Side-chain changes in a minibinder against ribosomal protein uL23

The starting design is a 70-residue minibinder that lays its second and third helices and its C-terminal tail against large ribosomal subunit protein uL23 from Planctomycetota, or possibly one domain of it. All structures are computed, and every effect comes from comparing predicted interfaces, not from measurement.

Target sequence: MRDPRQIVLRPLLNEKGELLKQRVRAYPFEVAVSATKIEIRNAIEQIFDNVKVVAVRTMMRKGKMRRLRYKTGRTRHWKRALVFLSPDSTIDM

Starting design: SEAEAARAMFNRAANALKSPFLRRPVRRVYREYLEATSPAVKRQIVAEARIVIDVLREWDEGGDDEVFEQ

The binder's helices meet a target helix carrying K16, L20, R23 and V24, with binder E32 and E48 forming salt bridges to R23. Binder F21 and W59 rest on the target's strands, near F84 and L82 respectively. In the tail, E66 and F68 make backbone hydrogen bonds to target V56 and V54. All changes below are to the binder.

Trial 1 combines F21V, P25E and G63F, and scores far below the starting design. Originally, F21 and P25 in helix 2 touch target A55, F84 and V24, while G63 in the tail hydrogen bonds through its backbone to target R57. The variant cannot be placed reliably on the target, so its contacts offer no explanation.

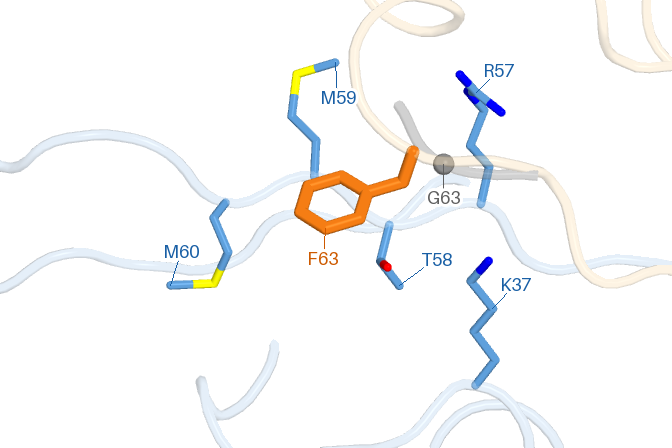
G63F beside target K37 and R57 to M60, with the old side chain in gray, the new one in orange and target residues in blue. Throughout, dashed lines are the polar contacts of just the one model drawn; only those that persist from model to model count as bonds in the text.

Trial 2, with E32Y, E58H and E66K, also has a large negative predicted effect. E32 in helix 2 and E58 in helix 3 had formed salt bridges to target R23 and K16, and E66 lay against target K37. Again no dependable arrangement emerges. Removing three acids from a surface facing basic residues is a plausible cause.

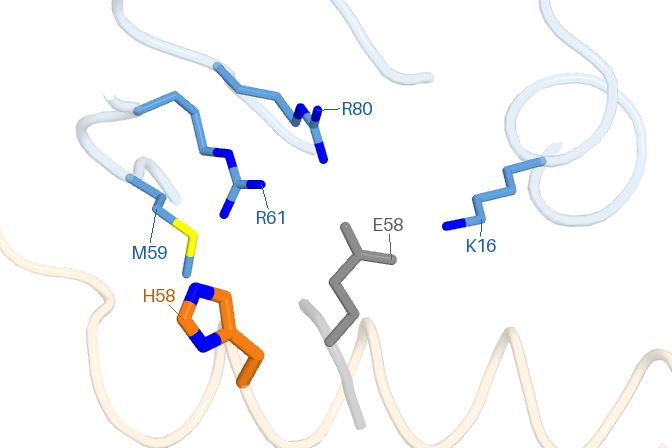
E58H with target K16, M59, R61 and R80.

Trial 3 makes the single change G62A and scores above the starting design. The glycine, at the end of helix 3, only grazes target R57 to M59, whereas the alanine rests against M59. Binder E58 also gains contact with M59 and a salt bridge to target R61, and binder I51 reaches target L19. The methyl group probably adds nonpolar contact while steadying the helix end. G62A is carried forward in the running best.

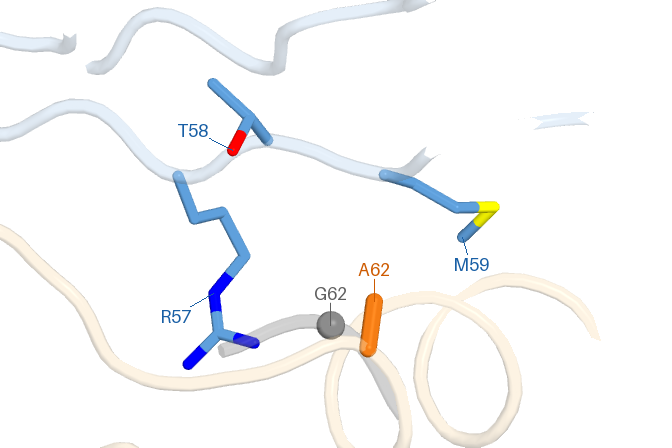
G62A with target R57, T58 and M59.

In trial 4, S19P, F21L and R28M together score below the running best. Loop position 19 remains marginal to the interface, and L21 still meets target A55 and F84. In helix 2, M28 loses the arginine's hydrogen bond to the backbone of target R23. That loss or the smaller side chain at 21 could matter, but the effects are not separable.

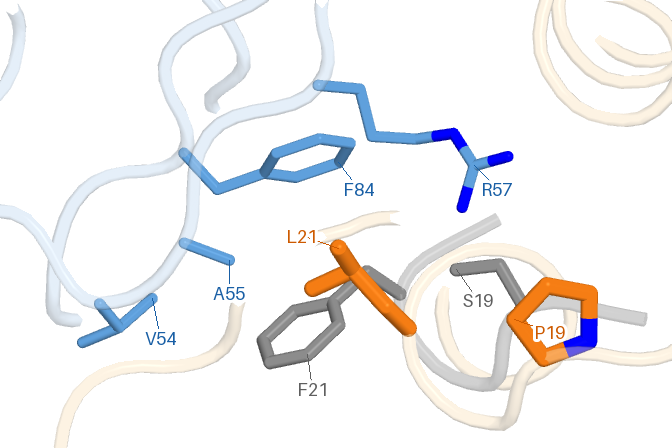
F21L and S19P with target V54, A55, R57 and F84.

Trial 5 introduces F21K, E48S and E66D, and the predicted effect is negative. K21 keeps target A55 but loses F84, and S48 in helix 3 offers target R23 a hydrogen bond in place of a salt bridge. D66 retains its backbone bond and adds a salt bridge to target K37, which apparently does not offset the losses.

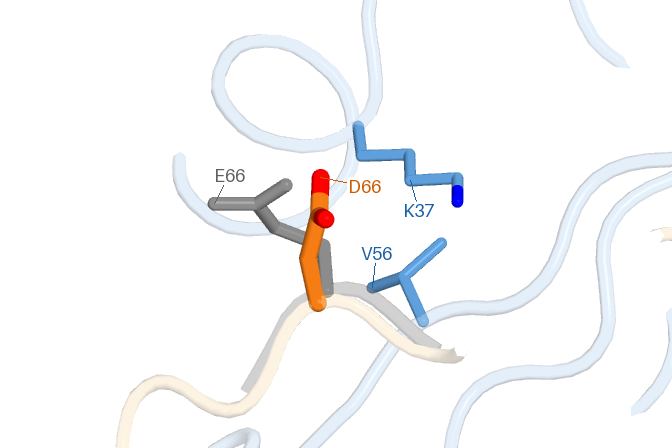
E66D with target K37 and V56.

Trial 6 tests E66I alone and scores below the running best. Like the glutamate, isoleucine lies against target K37 and keeps the backbone bond to V56. The contacts do not explain the decline, although an acid may simply suit the nearby positive charge better.

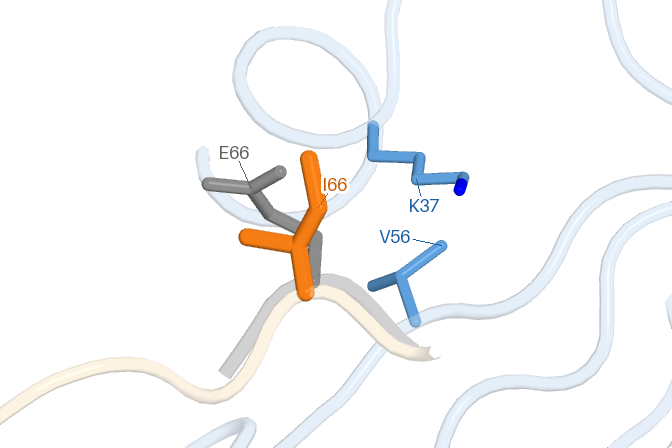
E66I with target K37 and V56.

For trial 7, E58Y, the predicted effect is strongly negative. In the running best, E58 touches target M59 and forms salt bridges with R61 and R80. Tyrosine gives these up and lies against target K16. The binder shifts, losing its E32 bridge to target R23 and the contacts of I51 and V52 with target L19. This suggests that the acid helps position the whole helix.

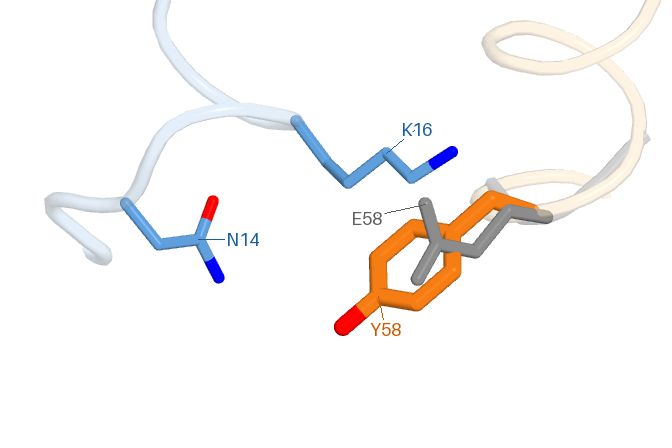
E58Y with target N14 and K16, the old binder being superimposed on the new pose.

Trial 8 brings together E48A, A62V and F68Y, and scores far below the running best. A48 loses the salt bridge to target R23, and the bulkier V62 fails to hold the alanine's contact with target M59. Y68 keeps the phenylalanine's contacts, including target I38 and R41, and adds hydrogen bonds to the backbone of K37 and I38. The visible losses are thus mainly in helix 3, though no change is isolated.

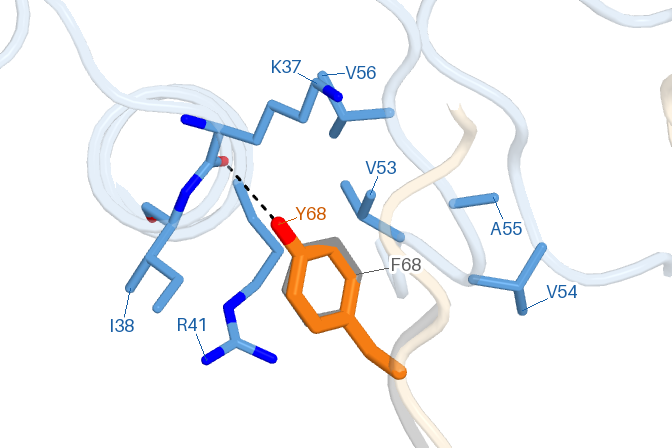
F68Y with target K37, I38, R41 and V53 to V56.

The changes in trial 9 are R28F, E48I and D64N, and their predicted effect is negative. F28 and I48 give up a hydrogen bond and a salt bridge to target R23, with little contact in return. In the tail, N64 preserves the backbone bond to target K37 but removes another negative charge. Nonpolar side chains seem poor substitutes for this set of polar partners.

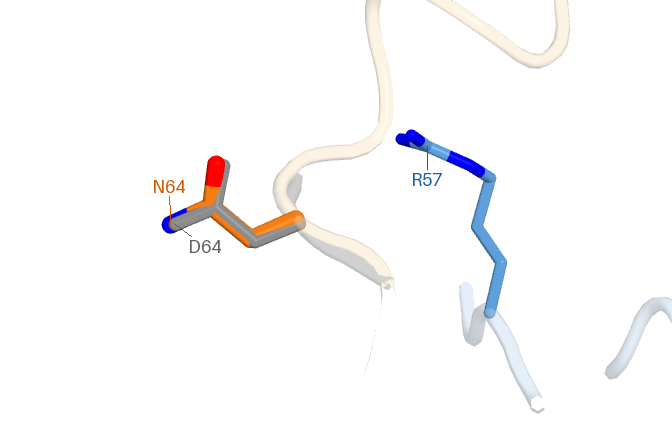
D64N with target R57.

Trial 10, F68L alone, scores below the running best. The phenylalanine spans target I38, R41 and V53 to V56, between a helix and a strand. Leucine keeps only the R41 contact and the backbone bond to V54. Being hydrophobic appears insufficient here, and the site probably needs the breadth of a ring.

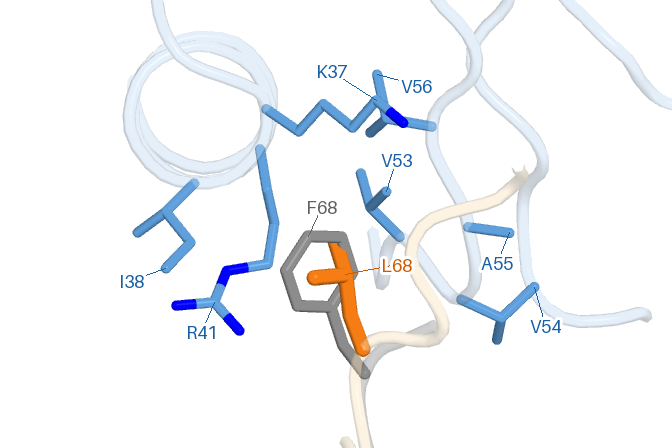
F68L with target K37, I38, R41 and V53 to V56.

With R28K, E32I and D65N, trial 11 falls far below the running best. K28 and I32 only brush target R23, losing a hydrogen bond and a salt bridge. In the tail, N65 replaces the salt bridge to target R57 with a hydrogen bond. Binder F21, V52 and L56 also lose contacts, suggesting that the charged pairs help seat the nonpolar surface.

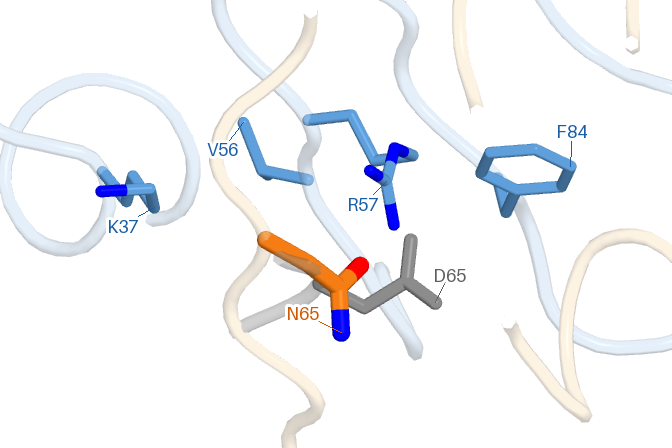
D65N with target K37, V56, R57 and F84.

Trial 12 applies P25Y, E48Q and F68Y, with a negative predicted effect. Y25 adds target F84 to the proline's V24 contact. Q48 reaches target L19 but trades the R23 salt bridge for a hydrogen bond. Y68 bonds to the backbone of target K37 and loses contact with I38. The added contacts may not compensate for the lost charge and altered ring fit.

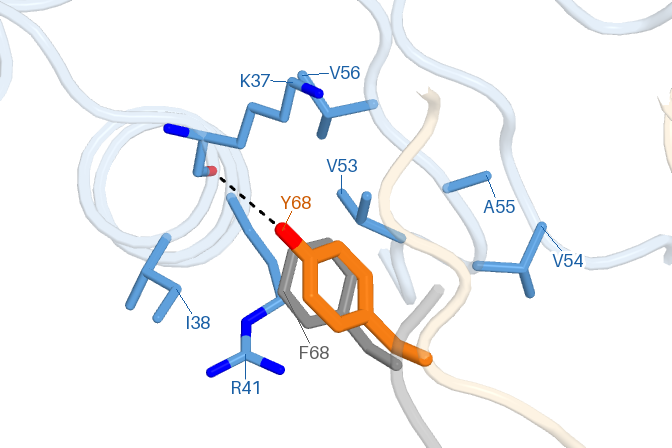
F68Y with target K37, I38, R41 and V53 to V56.

Trial 13 consists of E58W, W59E and F68M, and scores far below the running best. W58 touches target R61 and R80 but cannot form salt bridges. E59 pairs with R80 instead, yet gives up much of the tryptophan's coverage of target R57 to M59 and A81. M68 makes only glancing contact with target V54. Losing both aromatic anchors likely contributes.

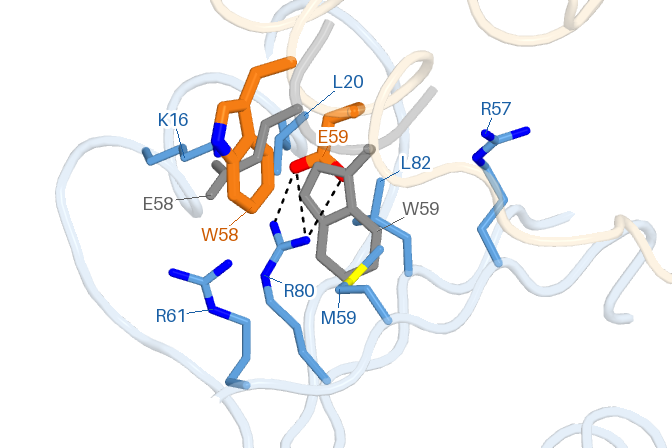
W59E and E58W with target K16, L20, R57, M59, R61, R80 and L82.

In trial 14, the lone change F21G has a negative predicted effect. Removing the ring abolishes its contact with target A55 and F84, and a new salt bridge from binder D64 to target K37 does not make up the difference. Glycine may also loosen helix 2.

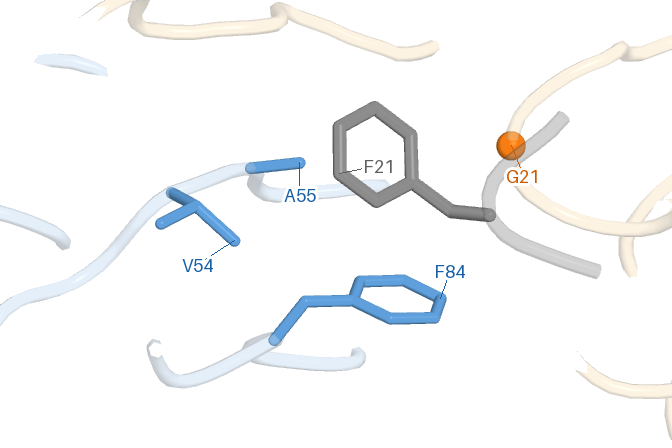
F21G with target V54, A55 and F84.

Trial 15 combines P25Q, E48D and W59F, and scores far above the running best. Q25 keeps the contact with target V24. D48 retains the R23 salt bridge while fitting against target L19 and R23, and F59 covers the same target residues as tryptophan. Binder F21 and V29 gain contacts and R28 bonds to the backbone of target V24, while V55 and L56 each lose a contact. A shorter acid, a smaller ring or the removal of a helical proline could improve the fit, but none is tested alone. All three are carried forward.

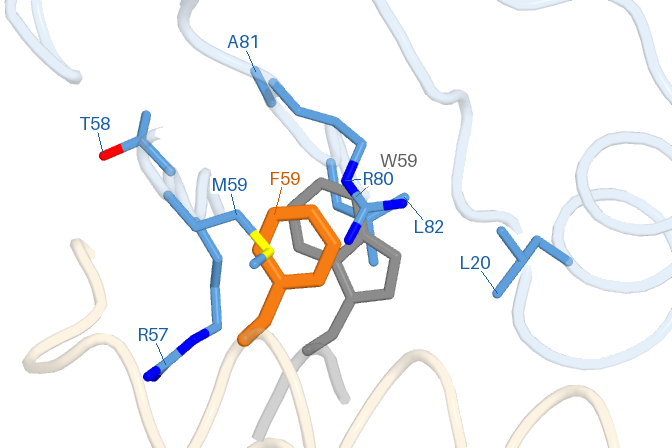
W59F with target L20, R57 to M59 and R80 to L82.

Trial 16, R28L, scores about level with the new running best and is not kept. The arginine bonds to the backbone of target V24 but also sits near the positive charge of target R25. Leucine makes no consistent contact, so losing the bond and relieving the repulsion may cancel out.

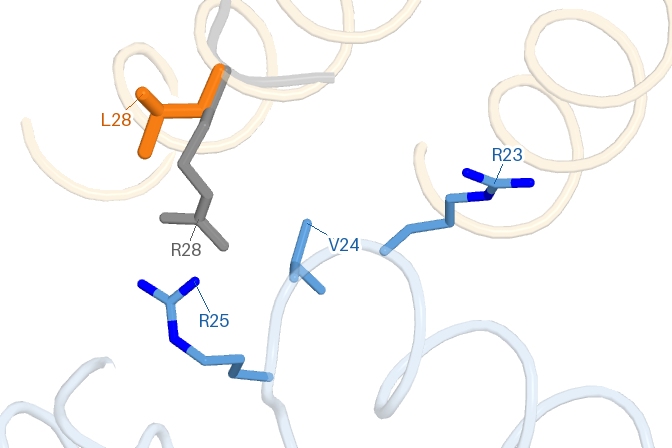
R28L with target R23, V24 and R25.

Trial 17 makes F59D, D65N and F68Q, and the predicted effect is negative. D59 forms a salt bridge with target R57 but loses the ring's broad contact. N65 disengages from R57, and Q68 only skims target K37 and V54. As in trial 13, an acid at 59 does not rescue a design lacking both rings.

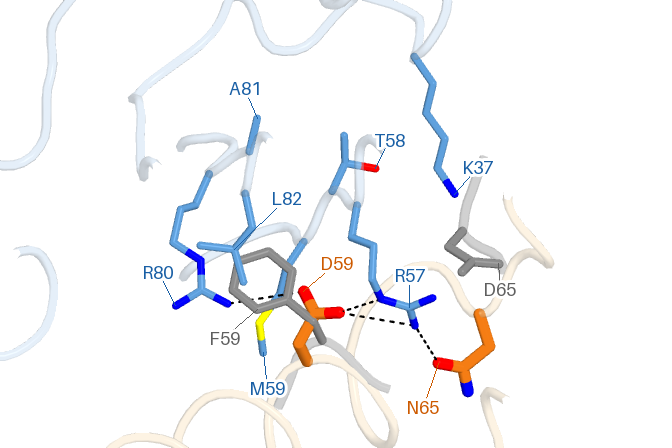
F59D and D65N with target K37, R57 to M59 and R80 to L82.

The best design overall comes from trial 15 and carries P25Q, E48D, W59F and G62A. It scores far above the start, and its interface is predicted with confidence.

Final design: SEAEAARAMFNRAANALKSPFLRRQVRRVYREYLEATSPAVKRQIVADARIVIDVLREFDEAGDDEVFEQ

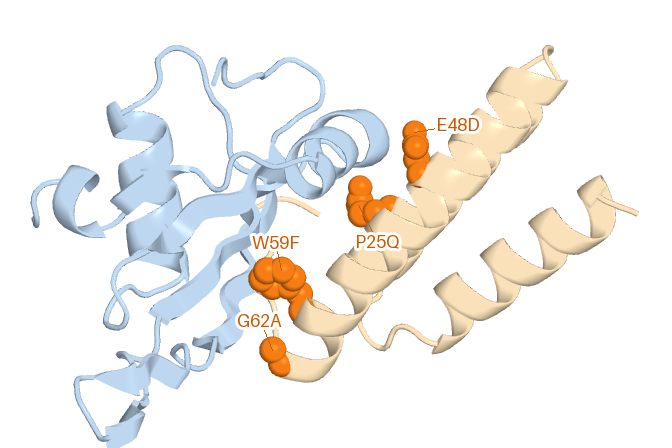
The final complex, with the target in pale blue, the binder in pale orange and side chains that differ from the start as orange spheres.

For this target, the predictions favor aromatic anchors surrounded by acids. Binder F21 covers target A55 and F84, F59 covers the strands around R57 and L82, and F68 fills the site between I38 and V54. Single changes support the rings at 21 and 68 and the acids at 58 and 66. Combined changes suggest also keeping acids at 32 and 48 for target R23, and at 65 for target R57. Alanine is preferred to glycine at 62, the tail's backbone pairing with target V54 and V56 appears worth preserving, and position 28 tolerates leucine. The predictions disfavor replacing the anchors with non-aromatic side chains and neutralizing or reversing the acids that face the target's lysines and arginines.